Engineer: The target is a bacterial NYN domain-containing protein: MAREFKNHAYIDANNLYKGINSLGWRLDFKRFRRFLQDRHAVKKAYIFIGFIAANAGLYRDLQNWGYTVIFKPTVPGYKGKVKGNCDGELILQVMADFASDSSDPCEKAVIVTGDGDFACLINYLEPRSRLEILLSPVEAQCSILLKKATPKVTYLEQMKGKLELILPKLSEQK

The starting design is a 63-residue minibinder: MSEKDYTKENLKKLVKRARKALKNGPDEAEAMILIAEFLDFFFFGSPEIAEEAAKGMAELRNQ

Folding the sequences together gives this model.
């Protein structure tokens, strides 16, 4: 049970990044990948992120840190937001991984978001005992729809010491 | 930082800092800090600002 990595994580990158940044710190994606493995038995971590060709270095880093990068369309959306594109790709990936013919099956899902648009996914997973945990960046920003869908929520704001990106200081003088 | 801080004007200031650092040969610490700041613009900025921020990060990686 504890040592078999049977779970997948499905990460809403935009919601995660913005949530953590609003707390005044930056997420270390390498430490977060390790946390997902060590705490939640994650063998595959999907990260859903917008595609810009000049970002090849970023996407390579995420892959090297152990993420499977899934690109969402970057079509300008209503009021400059691309709501729903990440929702569809993420939900489809979960459904594909749970299909009986999946080549890389998922025992339980770790869903990483505070966006209430994913409440339908949580409501699907929870009664089927397929939800490992909902990881939401900030409790105050977590949709009430998600909080009502499952009691299994961890707020990443509580985990700064484990997950914070430590940036070096430049103010050294000779 | 709020989304209001991720403007085209503030991105231009960041780009100027990055180009000055590249001219002087930034060490790993300077590159980490600049990349982290560009990443903020990628996530918080408008689509046009995100595109420009990505180019700034790519320049730092190609030194």

Where do they meet?

Analyst: The binder's second helix lies against the target's helical N14, Y17, K18, N21 and L58, its strand residue I49, and loop residues including R26, L167, P168 and L170. The third helix reaches the target's I52, N55 and D61. Every structure and outcome here is computed, and none is measured.

Engineer: The binder's L39, in the second helix, rests against the target's Y17 and L58. I'm worried L39Q might wreck binding. Should I be?

Analyst: No, it is predicted to enhance it. Q39 keeps Y17 and lets go of L58, while the binder's F42 picks up the target's N55. A polar amide may suit the edge of a tyrosine, though the contacts don't settle it. This becomes the working design.

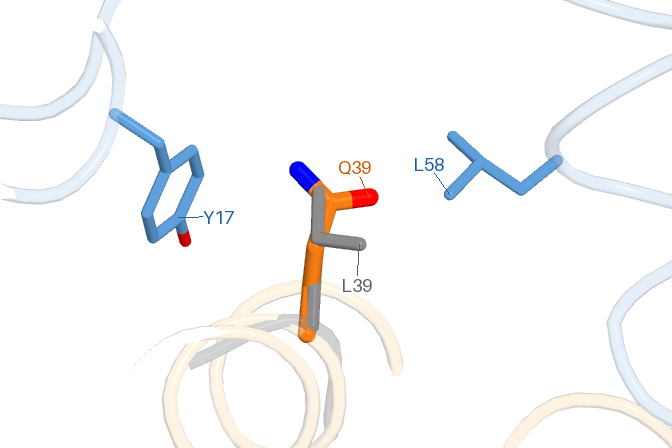
L39Q beside the target's Y17 and L58, with the old side chain gray, the new one orange and target residues blue. Only one of the repeated predictions is pictured each time, with dashes for its possible hydrogen bonds; the text counts only contacts that most of the models share.

Engineer: In that helix, E30 touches the target's L170 and pairs with K174, while F42 meets its I49, I52 and N55. Would the E30W, F42Y mutant be expected to bind less well?

Analyst: Yes, far less well. W30 trades the salt bridge for contact with the target's Q173, and Y42 adds hydrogen bonds to its Y59 and G50 backbone. The lost charge pair or the cost of burying a hydroxyl could outweigh those gains, but the swaps can't be separated.

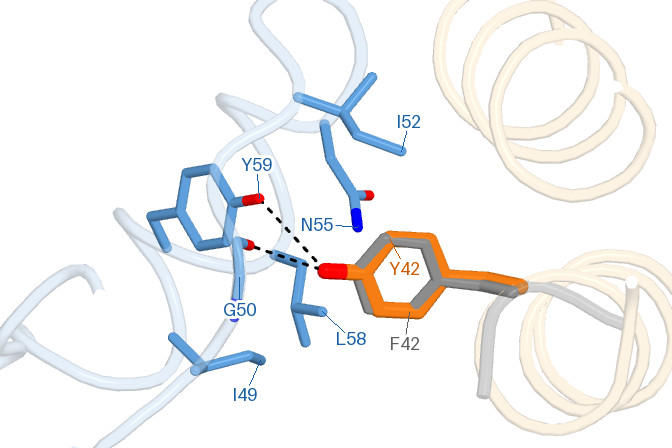
F42Y with the target's I49, G50, I52, N55, L58 and Y59.

Engineer: The binder's A36 sits against the target's R26 and L167. Is a mutant combining A36Q with F42Y a stronger binder in the predictions?

Analyst: No, much weaker, and it can't be placed reliably on the target. Glutamine may not fit alanine's space. F42Y is also suspect, being common to both losing mutants, though it isn't tested alone.

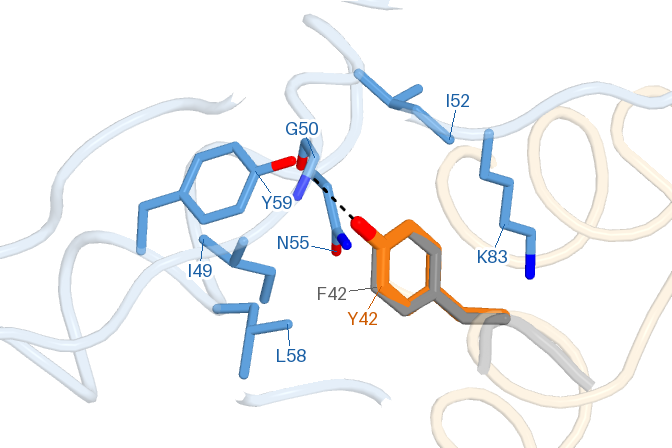
F42Y with the target's I49, G50, I52, N55, L58, Y59 and K83.

Engineer: The binder's F44 lies across the target's Y17, K18 and N21, and its loop residue S46 has no lasting partner. Should I worry about F44L with S46D?

Analyst: No, binding should improve. L44 keeps all three partners, and D46 stays free. The binder's F43 gains the target's L58 and its E51 gains I52, though its D40 loses a hydrogen bond to N21. Leucine may let the helix settle better, but the credit is shared. Both swaps join the working design.

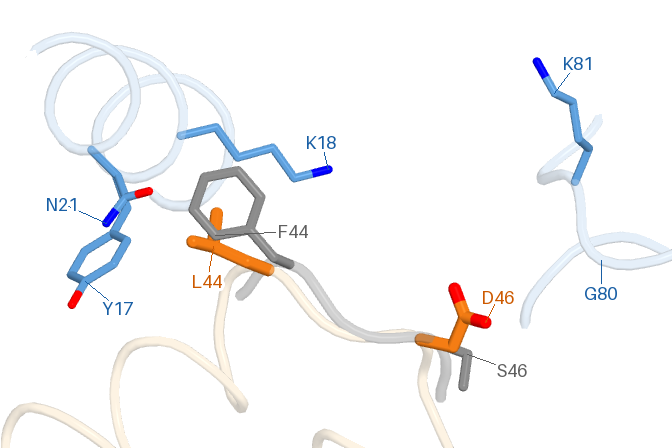
F44L and S46D with the target's Y17, K18, N21, G80 and K81.

Engineer: The binder's M32 touches the target's P168, and its D40 hydrogen-bonds to Y17 and forms a salt bridge with R26. Would M32W with D40S bind less well?

Analyst: Yes, far less well by prediction, with no dependable arrangement of the complex. Serine is short and uncharged, so it can't keep that salt bridge, and tryptophan may crowd the target's loop. Either could be responsible.

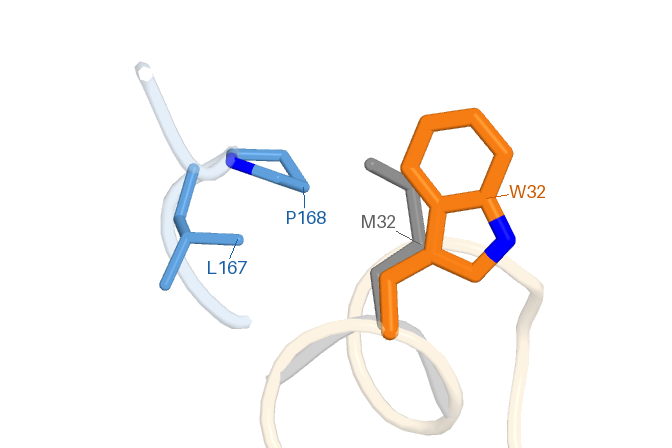
M32W laid onto the earlier design's pose, with the target's L167 and P168.

Engineer: The binder's F43 nestles among the target's A13, N14, Y17, I49 and L58. Does F43T make a stronger binder?

Analyst: No, the prediction is a much weaker one whose position is uncertain. This lone swap points to F43 as an anchor: small, polar threonine probably leaves a largely hydrophobic pocket unfilled.

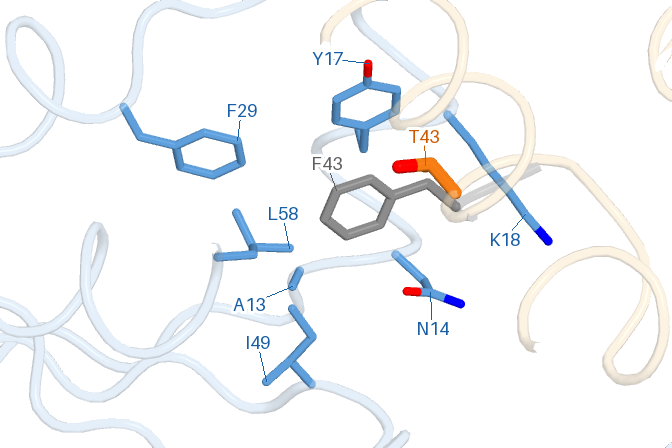
F43T laid onto the earlier design's pose, with the target's A13, N14, Y17, K18, F29, I49 and L58.

Engineer: The binder's L44 covers the target's Y17, K18 and N21. In the third helix, R61 touches the target's G57 and pairs with its D61. Might L44A with R61Y wreck binding?

Analyst: Yes, binding is predicted to worsen sharply, and no convincing complex emerges. Alanine would give up most of leucine's surface, while tyrosine removes a positive charge facing an aspartate.

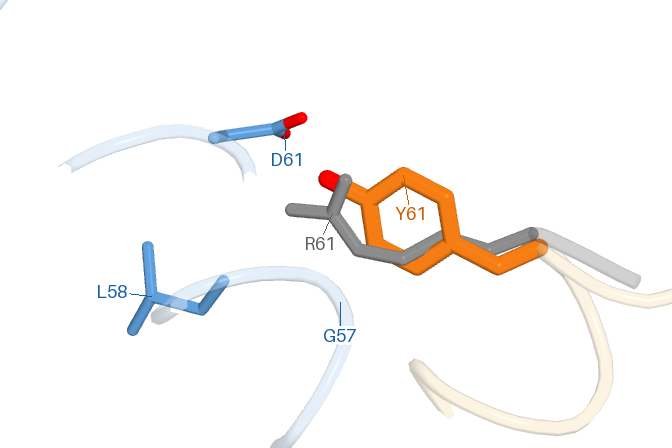
R61Y laid onto the earlier design's pose, with the target's G57, L58 and D61.

Engineer: Take R61Y alone, replacing that same partner of the target's G57 and D61. Would it bind less well than the working design?

Analyst: Yes, it is computed to bind less well. Y61 touches the target's G57, L58 and D61 and hydrogen-bonds to D61, but that apparently can't replace the salt bridge. The drop is smaller than for the pair, suggesting L44A does harm of its own.

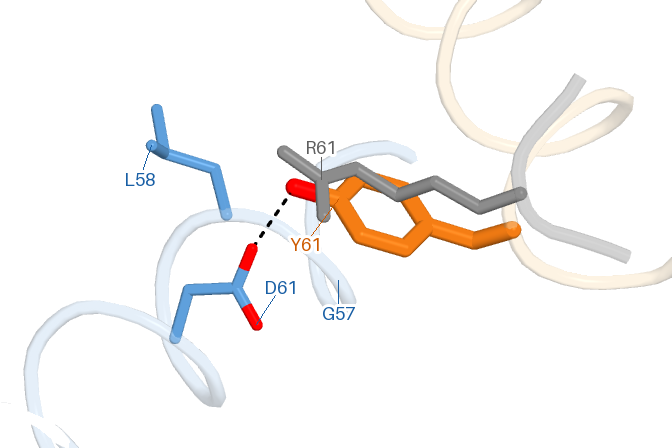
R61Y with the target's G57, L58 and D61.

Engineer: Back to the binder's F43, among the target's A13, N14, Y17, I49 and L58. Is F43E expected to be stronger?

Analyst: No, far weaker, with no trustworthy placement. Glutamate loses the ring and would bury a charge beside hydrophobic side chains, which likely costs a great deal.

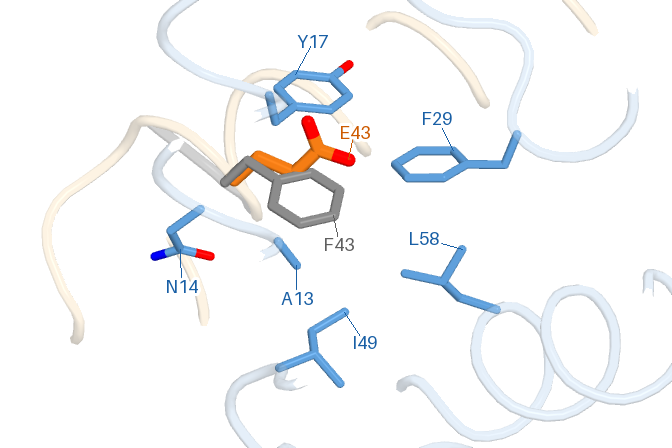
F43E laid onto the earlier design's pose, with the target's A13, N14, Y17, F29, I49 and L58.

Engineer: The binder's A29 touches the target's P168 at the other end of the second helix from F43's pocket. Should A29H with F43L worry me?

Analyst: Yes, predicted binding falls steeply, and the binder's position is again unresolved. Leucine is hydrophobic but may not fill the pocket as a ring does. Histidine could equally be crowding the proline, so this doesn't rule leucine out.

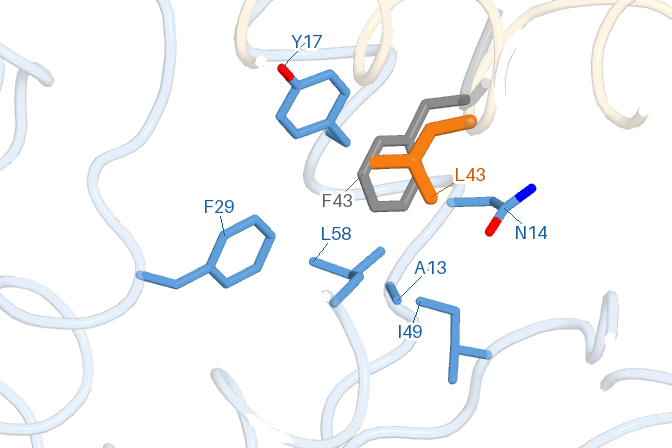
F43L with the target's A13, N14, Y17, F29, I49 and L58.

Engineer: The binder's F42 now meets the target's I49, I52 and L58, and R61 still contacts G57 and D61. Would F42L with R61K bind less well?

Analyst: No, it is predicted to bind better. L42 touches the target's N55 and L58, with a backbone hydrogen bond to N55, and K61 keeps the salt bridge. The binder's Q39 now hydrogen-bonds to Y17, its D40 leans on that ring, and its F43 backbone bonds to N14, though a few contacts go, including F43's with A13. The smaller leucine may reseat the helix, but neither swap is isolated. Both enter the working design.

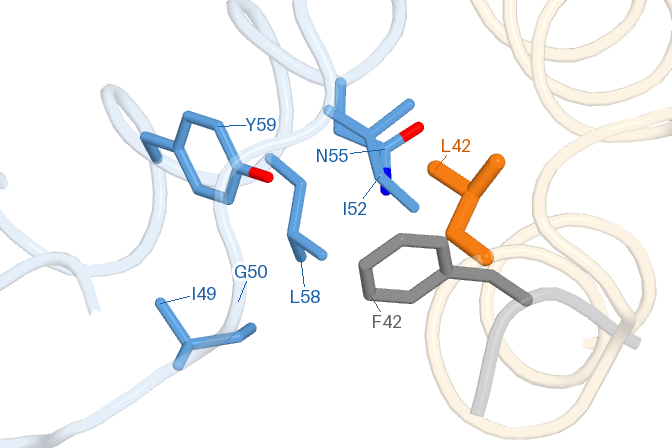
F42L with the target's I49, G50, I52, N55, L58 and Y59.

Engineer: The binder's loop residue D27 grazes the target's L170, and P47, at the start of the third helix, rests on its I52. Is the D27E, P47I mutant stronger?

Analyst: No, it is modelled as much weaker. E27 hydrogen-bonds to the target's Q173, and I47 moves to its G80, K81 and V82. The hydrogen bonds from the binder's Q39 and L42 disappear. Losing a rigid proline may disturb the turn between the helices.

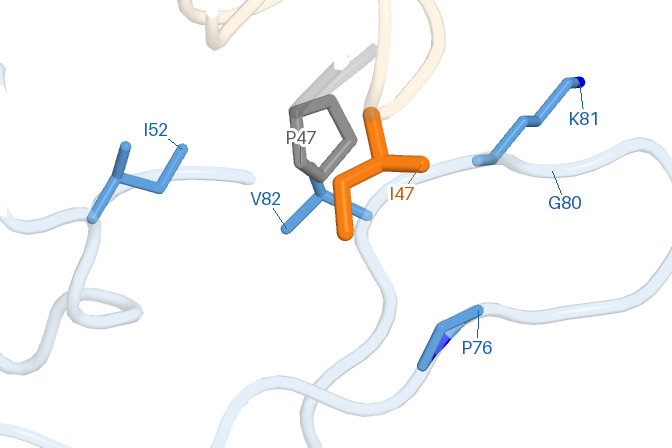
P47I with the target's I52, P76, G80, K81 and V82.

Engineer: The binder's L42 holds the target's N55 and L58, and L44 covers Y17, K18 and N21. I'm worried about L42F with L44D. Should I be?

Analyst: Yes, binding is expected to be far worse. The binder shifts, F42 regains the target's I49 and I52, and D44 merely brushes K18. Earlier working designs tolerate F42, so aspartate is the likelier cause. Even beside a lysine, this position seems to need hydrophobic bulk.

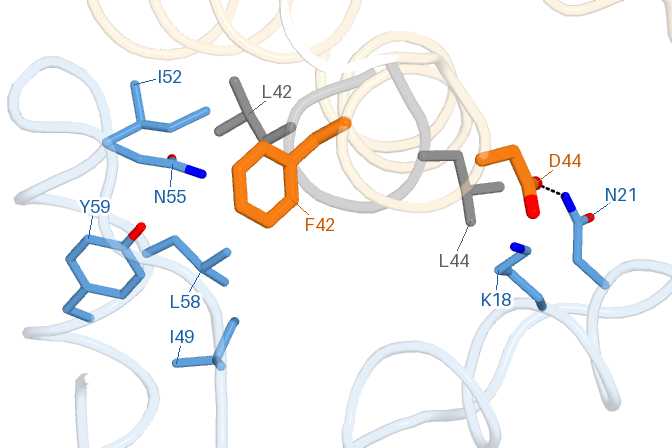
L42F and L44D with the target's K18, N21, I49, I52, N55, L58 and Y59.

Engineer: The binder's A29 sits on the target's P168, and its E37 just reaches R26. Would A29I with E37M bind less well?

Analyst: Yes, much less well in the model. Both keep their partners, but the binder's E30 and I33 lose the target's L170. Isoleucine may push that loop away, or removing a negative charge near R26 may matter.

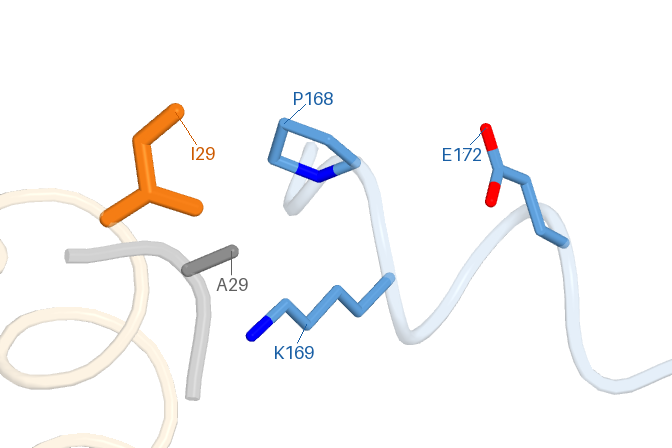
A29I with the target's P168, K169 and E172.

Engineer: The binder's own I49, in the third helix, has no regular contact with the target. Is I49F a stronger binder?

Analyst: No, it is predicted to bind about as well. F49 finds no partner either, which probably explains the indifference, although the binder's L42 loses its hydrogen bond to the target's N55. The swap isn't kept.

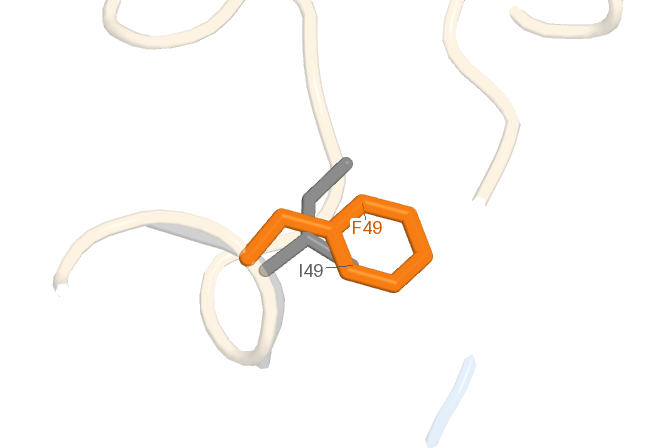
I49F, with no target residue close enough to be drawn.

Engineer: The binder's D27 skims the target's L170, and its third-helix A54 faces the target's own A54. Could D27E with A54I wreck binding?

Analyst: Yes, the predicted loss is large. E27 only brushes the target's S171, and I54 adds contact with N55. The binder's L42 and F43 pick up the target's F51, while the Q39 and L42 hydrogen bonds go. A branched side chain in a tight gap may displace the helices.

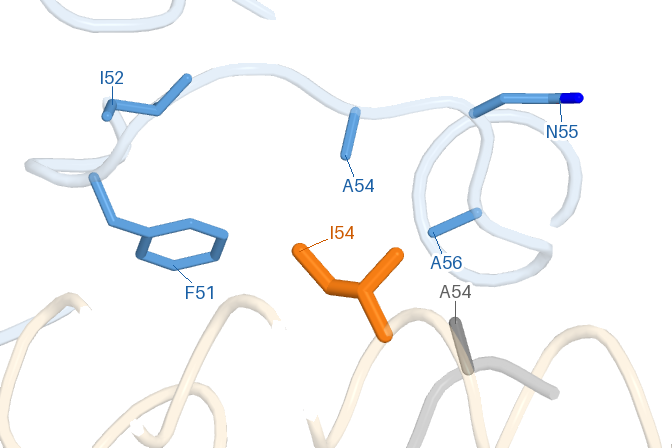
A54I with the target's F51, I52, A54, N55 and A56.

Engineer: The binder's loop residue K4 has no consistent partner, and its third-helix E51 lightly touches the target's A54. Would K4Q with E51L bind less well?

Analyst: Yes, far less well by prediction. Neither new residue holds on to the target, and the backbone hydrogen bonds from the binder's L42 and F43 vanish. The contacts don't explain why such peripheral swaps cost so much.

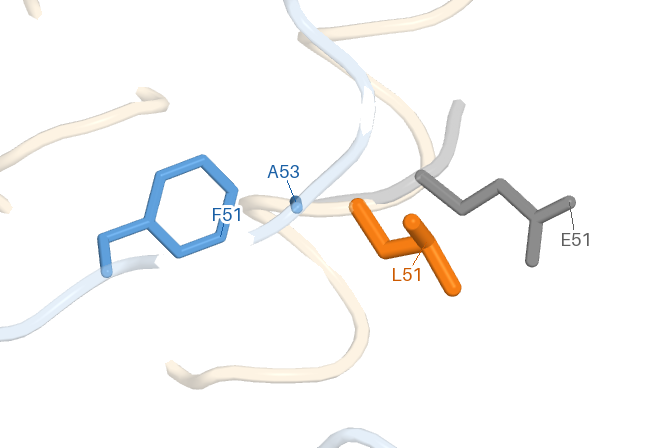
E51L, with the old binder laid onto the new pose, beside the target's F51 and A53.

Engineer: The binder's D27 grazes the target's L170, and its I49 stays clear of the target. Is D27E with I49F stronger?

Analyst: No, it should bind about as well, so the working design stands. E27 lies against the target's L170 and hydrogen-bonds to S171, F49 stays free, and a few contacts slip elsewhere. With I49F neutral alone, D27E looks harmless, which points to P47I and A54I in the earlier pairs.

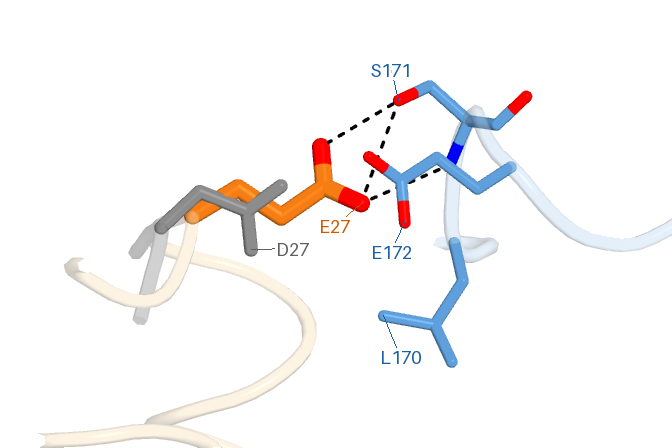
D27E with the target's L170, S171 and E172.

Engineer: Which design is best overall?

Analyst: The one carrying L39Q, F42L, F44L, S46D and R61K. It is predicted to bind far better than the start, with a confidently modelled interface: MSEKDYTKENLKKLVKRARKALKNGPDEAEAMILIAEFQDFLFLGDPEIAEEAAKGMAELKNQ

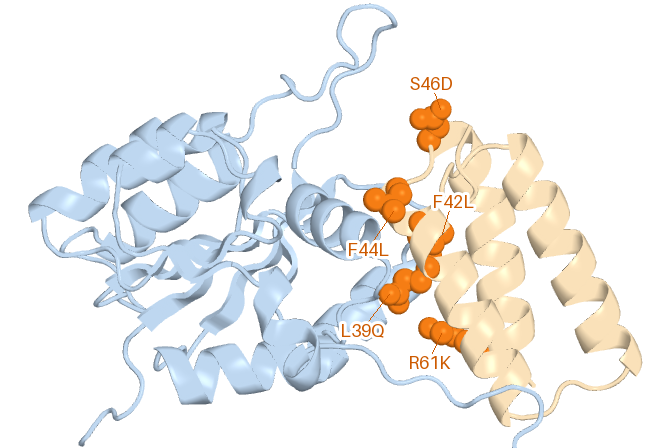
The whole final complex, with the target pale blue, the binder pale orange and side chains that differ from the start as orange spheres.

Engineer: What does this target want from a binder?

Analyst: The predictions favor phenylalanine at binder position 43, among the target's Y17, F29, I49 and L58, flanked by leucines at 42 and 44. Around the target's Y17 they favor polar partners: glutamine at 39, and aspartate at 40, which also pairs with R26. Binder position 61 does best with a positive charge facing the target's D61. The binder's A29, M32, I33 and A36 cover the target's loop from L167 to L170.

The predictions argue against small polar or charged residues at 43, alanine or aspartate at 44, and tyrosine at 61. On evidence from paired swaps only, they also discourage tyrosine at 42, replacing P47, and enlarging the binder's alanines at 29, 36 and 54. Extra hydrogen bonds alone don't ensure better predicted binding.